Client: My target is the gene 61 protein of a Mycobacterium phage, and the site is a helical surface with an adjoining loop.

The target sequence is: MRRVLITGSRVWKDRTTVWDALADELHRSPYGLVVVHGGARGADDIADRWAWGMRQEGFNVTPELHRADWEWHGKKAGVLRNIEMVRAGADVCLAFPLGRSVGTRHCMREAQKAGIPVINFGDKP

My starting nanobody is: QLQLVESGGGLVQAGGSMRLSCAASRNSFPVSMGWHRQAPGKQRELVAKIRSTRIEYADSVKGRFTISRDNTKNTVYLQMNSLKVEDTAVYYCAARLLFEDHLYWGQGTQVTVSS

In silico complex, binder last:
């Protein structure tokens, strides 16, 4: 199955951009998609809702949630979660940064270092 | 938003076969696609619909028509075999997007079955 890593702003609101990007990946995947995300608000939530909606419609789309463990890791939880998601592997990273989006851009850099293609749908650096 | 581009259609003799195609816009993934038809003087009727692996056919075409979908091309096909004069109609591609209730329609393609 094709693995799509989602990273993006917690204040991303444009559902159409996220859904169109995911739809394009589903066209490339005869066996379906795994939608890998961190469970945050914004882009993650939009992607998660799309994945569950497609699954309810009978398509082979599976959300894969990687929550940050703020209670154990404090400030580092987001960084560690991003590293974990990248190490789990993905065929592509779809990124939806707004403004500085420090966490999103960190995830983008980790994906690039791991050789995962990154497609940026949001604000440029 | 969603555009549907039909092809196929034309004139065919009774007993013959014809294949219709309908491609949806690349940036969308319709959750269902299908075909309706409208014969002269009649209301538009469902012919075939496909959603993931679930397929529905009108009783009048069961066993003669086959719907299929190629998700890599975002295209739905209607293979029409053992055509009858009664199958003469304008055939419309239809599709529905995730979380939407309304259908998007193609412009239609004429299928004429002569005896």
């Amino acid at each position: 199955m094709r693995r799509v890593l989602i990273t993006g702003s917690r204040v991303w609101k444009d559902r159409t951009t996220v859904w169109d990007a995911l739809a394009d990946e589903l066209h490339r995947s005869p066996y379906g998609l795994v939608v890998v995300h961190g469970g945050a608000r914004g882009a993650d939530d939009i992607a998660d809702r799309w994945a569950w909606g497609m699954r309810q419609e009978g398509f082979n789309v599976t959300p894969e949630l990687h929550r940050a463990d703020w209670e154990w890791h404090g400030k580092k939880a987001g960084v560690l979660r991003n590293i974990e998601m990248v190490r789990a592997g993905a065929d592509v990273c779809l990124a939806f940064p707004l403004g500085r989006s420090v966490g999103t851009r960190h995830c983008m850099r980790e994906a690039q270092k791991a050789g995962i293609p990154v497609i940026n749908f949001g604000d440029k650096p | 938003q969603l555009q549907l581009v039909e092809s196929g259609g034309g004139l065919v003799q009774a007993g013959g076969s014809m294949r219709l195609s309908c491609a949806a816009s690349r940036n969308s993934f319709p959750v269902s696609m299908g075909w309706h038809r409208q014969a002269p003087g009649k209301q538009r009727e469902l012919v075939a619909k496909i959603r993931s692996t679930r397929i529905e056919y009108a009783d009048s075409v069961k066993g003669r028509f086959t719907i299929s979908r190629d998700n890599t091309k975002n295209t739905v096909y209607l293979q029409m075999n053992s055509l009858k004069v009664e199958d003469t109609a304008v055939y419309y591609c239809a599709a529905r997007l995730l979380f939407e209730d309304h259908l998007y329609w193609g412009q239609g393609t004429q299928v004429t079955v002569s005896s």

Consultant: The site mixes hydrophobic side chains, including Trp50, Met54 and Phe59, with polar ones such as His27 and Glu57. Numbering runs sequentially along each chain, without an antibody scheme. All structures and binding effects here are computed, and would take experiments to confirm. Each mutant is compared with the template, the best design so far.

Client: What about Val31Met, Ser52Leu and Phe99Gln together?

Consultant: Val31 in CDR1 touches target Met54, Glu57 and Phe59; Ser52 in CDR2 meets target Gly58 and Phe59; Phe99 in CDR3 covers target Trp19 and Gly53. Predicted binding is greatly reduced, with no reliable placement. Crowding or lost aromatic contact could be responsible.

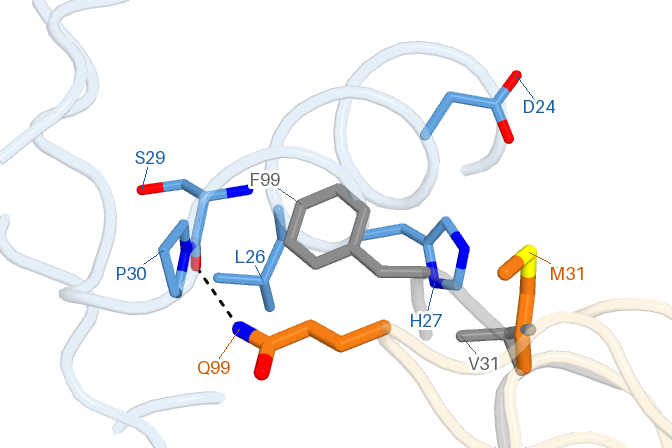
Phe99Gln and Val31Met near target Asp24, Leu26 and His27, with the old binder overlaid on the new pose, old side chains gray, new ones orange and target residues blue. The close-ups each come from a single predicted structure, whose polar contacts are dashed; the text goes by what most predictions agree on, which may be fewer bonds.

Client: And Ser28Thr?

Consultant: Ser28 in CDR1 hydrogen-bonds through its backbone to target His27. The change is slightly favored by the calculation and enters the template. Threonine keeps that bond, so the contacts don't explain the gain.

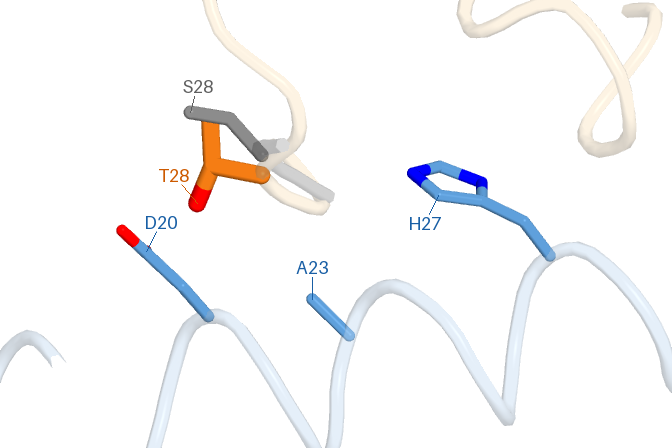
Ser28Thr beside target Asp20, Ala23 and His27.

Client: What does Phe29Asn do?

Consultant: This CDR1 ring lies among target Ala23, Leu26, His27, Met54 and Phe59. The modelled interaction gets much weaker. No dependable arrangement emerges, probably because a small polar amide cannot cover that largely hydrophobic patch.

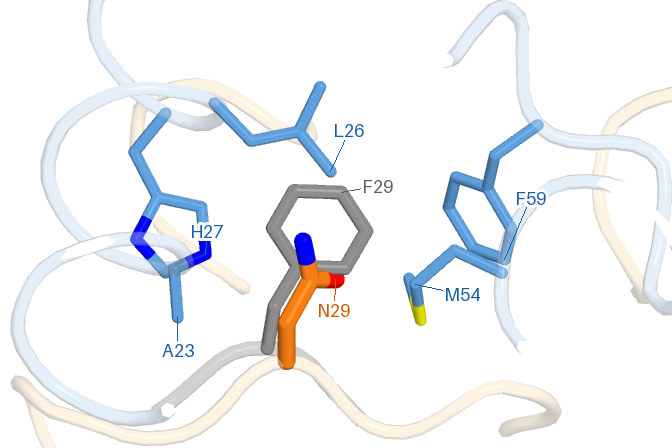
Phe29Asn with target Ala23, Leu26, His27, Met54 and Phe59.

Client: Suppose Asn27His, Phe29Leu and Arg96Asn are combined?

Consultant: Asn27 in CDR1 grazes target Asp20, Phe29 fills its patch, and Arg96 in CDR3 forms a salt bridge with target Glu57. The set is computed to be highly unfavorable, and the binder's position becomes uncertain. Losing both ring and charge may contribute, though their effects can't be separated.

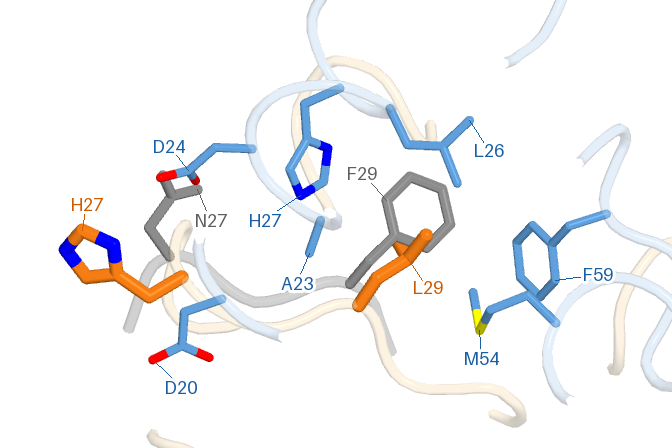
Phe29Leu and Asn27His with target Asp20, His27, Met54 and Phe59.

Client: How about Ser32Val, Arg51Gln and Ser52Ala?

Consultant: Ser32 in CDR1 has no lasting target contact, Arg51 in CDR2 only brushes target Glu57 in this template, and Ser52 hydrogen-bonds to the backbone of target Gly58. Predicted binding is improved, and all three changes carry forward. Gln51 hydrogen-bonds to both backbone and side chain of Glu57, Ala52 loses the hydroxyl's bond but stays against Gly58 and Phe59, and Val32 remains off the interface. The glutamine's paired bonds may help, but this mutant doesn't isolate them.

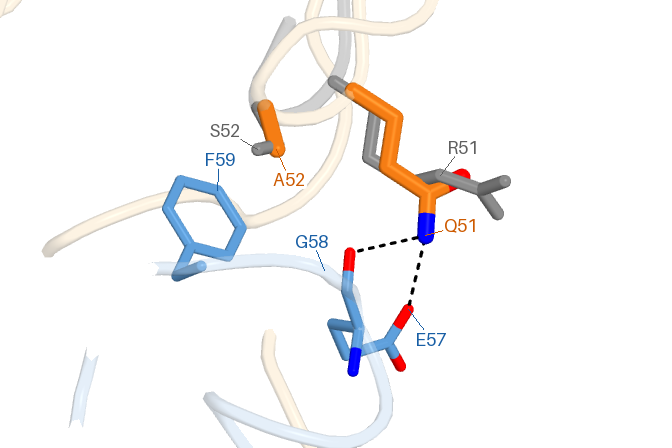
Ser52Ala and Arg51Gln beside target Glu57, Gly58 and Phe59.

Client: What happens with Phe29Trp?

Consultant: Phe29 currently touches target Leu26, His27, Met54 and Phe59. Predicted binding is essentially unchanged, so phenylalanine stays. Tryptophan covers a similar patch and hydrogen-bonds to target His27, while binder Thr28 loses its bond to that residue and other contacts shift. The gains and losses plausibly cancel.

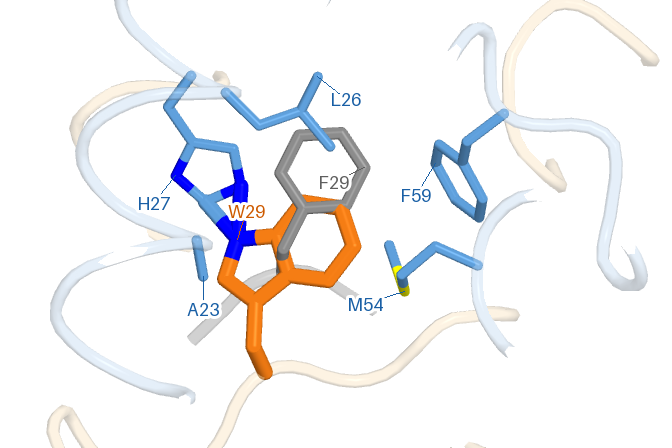
Phe29Trp among target Ala23, Leu26, His27, Met54 and Phe59.

Client: And Val31Ile?

Consultant: Val31 rests against target Met54, Glu57 and Phe59. The calculation finds little difference, and the template keeps valine. Isoleucine reaches the same residues, but binder Arg96 loses its salt bridge, perhaps offsetting any benefit from the extra carbon.

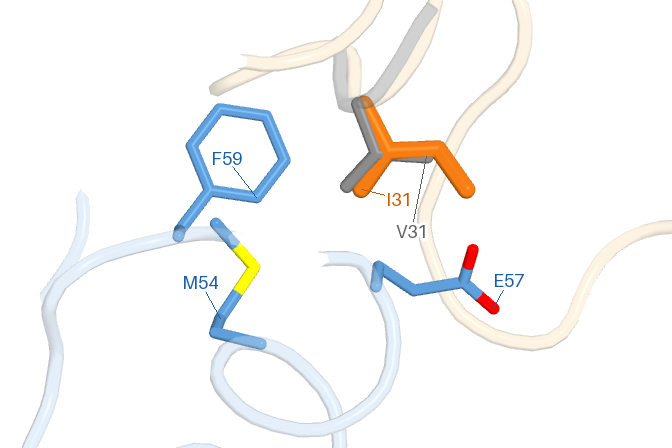
Val31Ile against target Met54, Glu57 and Phe59.

Client: What of Asn27Tyr, Gln51Arg and Arg96Tyr?

Consultant: Asn27 skims target Asp20, while Gln51 and Arg96 both engage target Glu57. Predicted binding is much weaker. Tyr27 lies against target Asp20 and Asp24, and Arg51 forms a salt bridge with Glu57, but Tyr96 finds no stable partner and binder Phe99 leaves target Gly53. The new contacts apparently cannot replace the original network around Glu57.

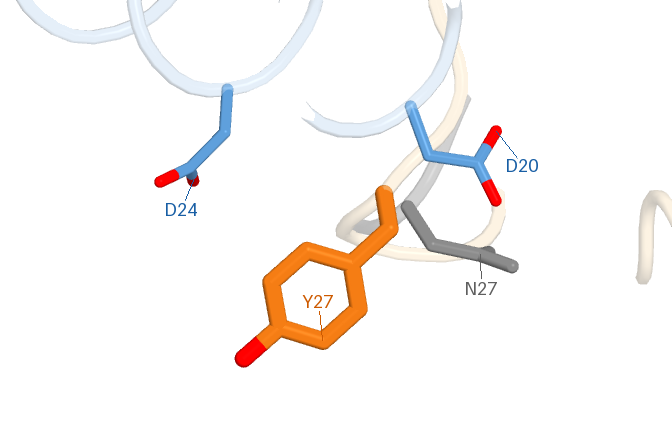
Asn27Tyr beside target Asp20 and Asp24.

Client: How do Phe29Leu, Arg54His and Leu98Phe fare?

Consultant: Phe29 occupies its hydrophobic patch, binder Arg54 in CDR2 scarcely reaches target Glu57, and Leu98 in CDR3 sits on target Trp50, Gly53 and Met54. This mutant is strongly disfavored by the calculation, with no trustworthy position on the target. Leucine may underfill one spot while phenylalanine crowds the other.

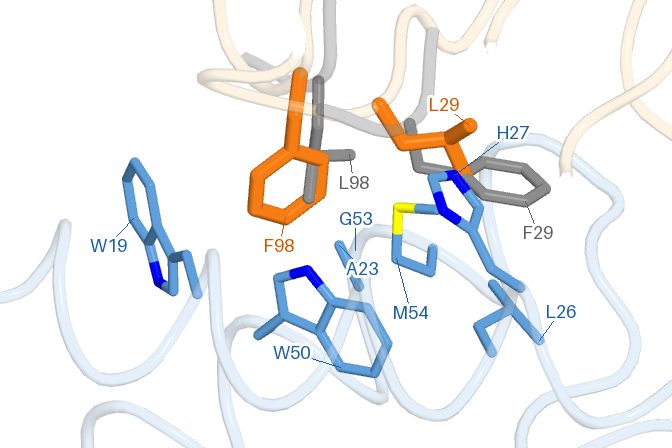
Leu98Phe and Phe29Leu with target Leu26, His27, Trp50, Gly53 and Met54.

Client: And Phe29Met with Val31Thr and Phe99Ile?

Consultant: Phe29 and Val31 share target Met54 and Phe59, and Phe99 meets target Trp19 and Gly53. The modelled interaction gets far weaker, and the new contacts can't be assigned. Removing two rings while adding a hydroxyl likely erodes the hydrophobic contact.

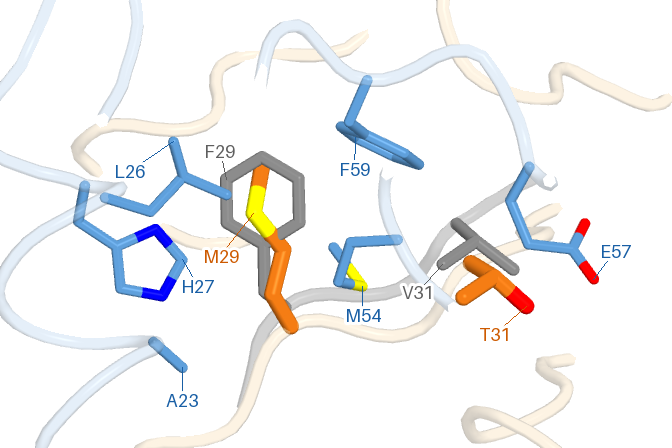
Phe29Met and Val31Thr near target Leu26, Met54, Glu57 and Phe59.

Client: What about Gln51Arg alone?

Consultant: Gln51 bonds to the backbone and side chain of target Glu57. Predicted binding is slightly reduced, so glutamine stays. Arginine leans on Glu57 and forms a salt bridge but lacks the backbone bond, suggesting that hydrogen-bond geometry matters a little more here than charge.

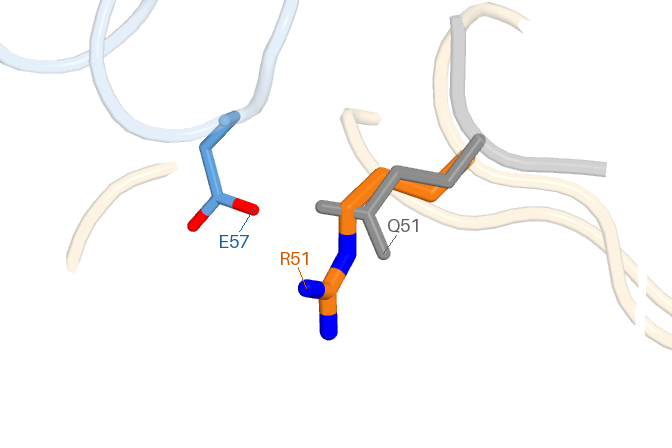
Gln51Arg beside target Glu57.

Client: Suppose the changes are Val31Asn, Ala52Met and Arg96Lys?

Consultant: Val31 and Ala52 both touch target Phe59 and its neighbors, and Arg96 pairs with target Glu57. The combination is computed to be very unfavorable, leaving no convincing complex. Polarity at 31, bulk at 52 or lysine's shorter reach could each contribute.

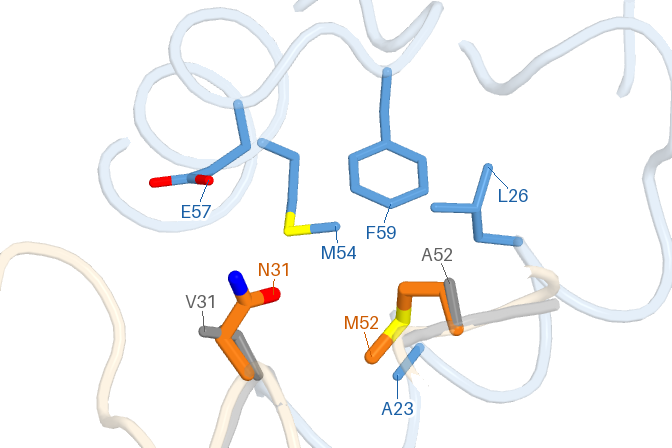
Ala52Met and Val31Asn near target Met54, Glu57 and Phe59, with the old binder overlaid on the new pose.

Client: What does His102Phe do?

Consultant: His102 in CDR3 makes no consistent contact with the target. Predicted binding is stronger, and this becomes the template. Phe102 makes none either, so contacts don't explain the result; it might support the loop's shape.

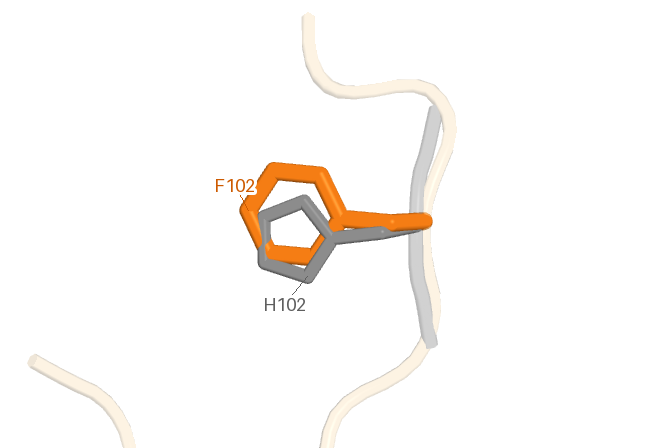
His102Phe, with no target residue close enough to be drawn.

Client: And Ala52Ile?

Consultant: Ala52 nestles against target Gly58 and Phe59. Predicted binding is sharply reduced, so alanine remains. Isoleucine touches the same pair and binder Leu98 gains target Glu57, but Phe29 loses target Ala23 and Val31 loses target Met54. The branched bulk probably nudges CDR1 out of position.

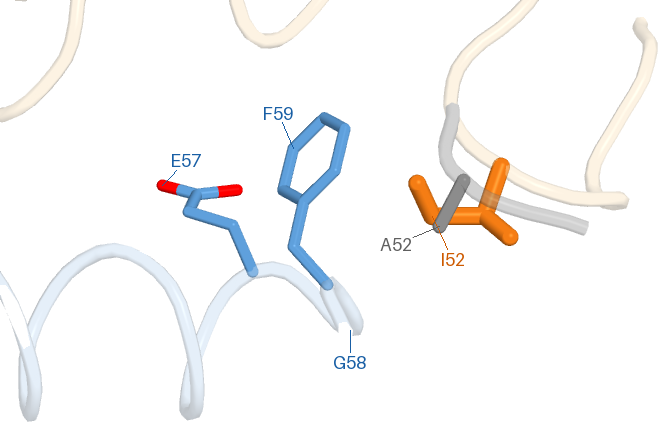
Ala52Ile beside target Glu57, Gly58 and Phe59.

Client: How about Arg26Glu?

Consultant: Arg26 in CDR1 forms a salt bridge with target Asp24, while lying near the like charge of target Arg28. Predicted binding is probably weaker, and the template stands. Glu26 only grazes target His27, although binder Asn27 gains a hydrogen bond to target Asp20 and Phe99 reaches target Arg49. The lost salt bridge may outweigh those additions.

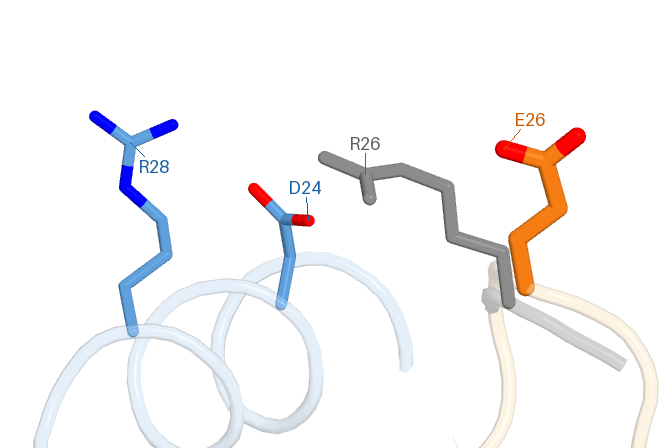
Arg26Glu with target Asp24 and Arg28.

Client: Which design is best overall?

Consultant: The one carrying Ser28Thr, Ser32Val, Arg51Gln, Ser52Ala and His102Phe. Its predicted binding is far stronger than the starting nanobody's, with moderate confidence in the modelled interface.

Its sequence is: QLQLVESGGGLVQAGGSMRLSCAASRNTFPVVMGWHRQAPGKQRELVAKIQATRIEYADSVKGRFTISRDNTKNTVYLQMNSLKVEDTAVYYCAARLLFEDFLYWGQGTQVTVSS

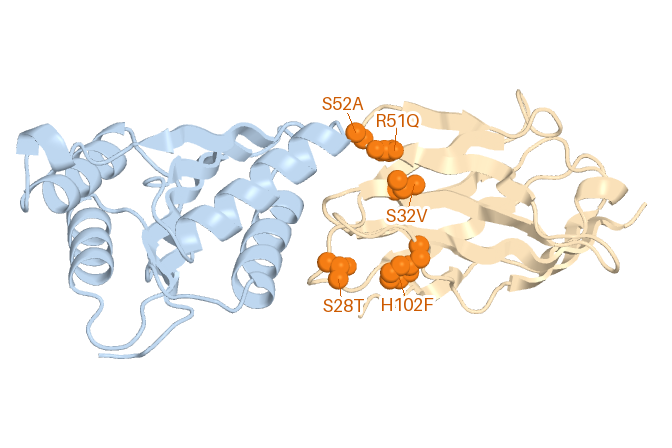
The whole final complex, with the target pale blue, the binder pale orange and side chains that differ from the start as orange spheres.

Client: So what does this target want from a binder?

Consultant: The predictions favor an aromatic ring at binder position 29 and valine or isoleucine at 31, together covering target Met54 and Phe59. Binder Leu98 and Phe99 extend that hydrophobic contact to target Trp50 and Trp19, though neither is varied alone. Around this core, binder Gln51 and Arg96 engage target Glu57, and Arg26 pairs with target Asp24. The calculation also prefers a small residue at 52, phenylalanine at 102 and, slightly, threonine at 28. It argues against a small polar residue at 29, bulk at 52 and probably an acid at 26.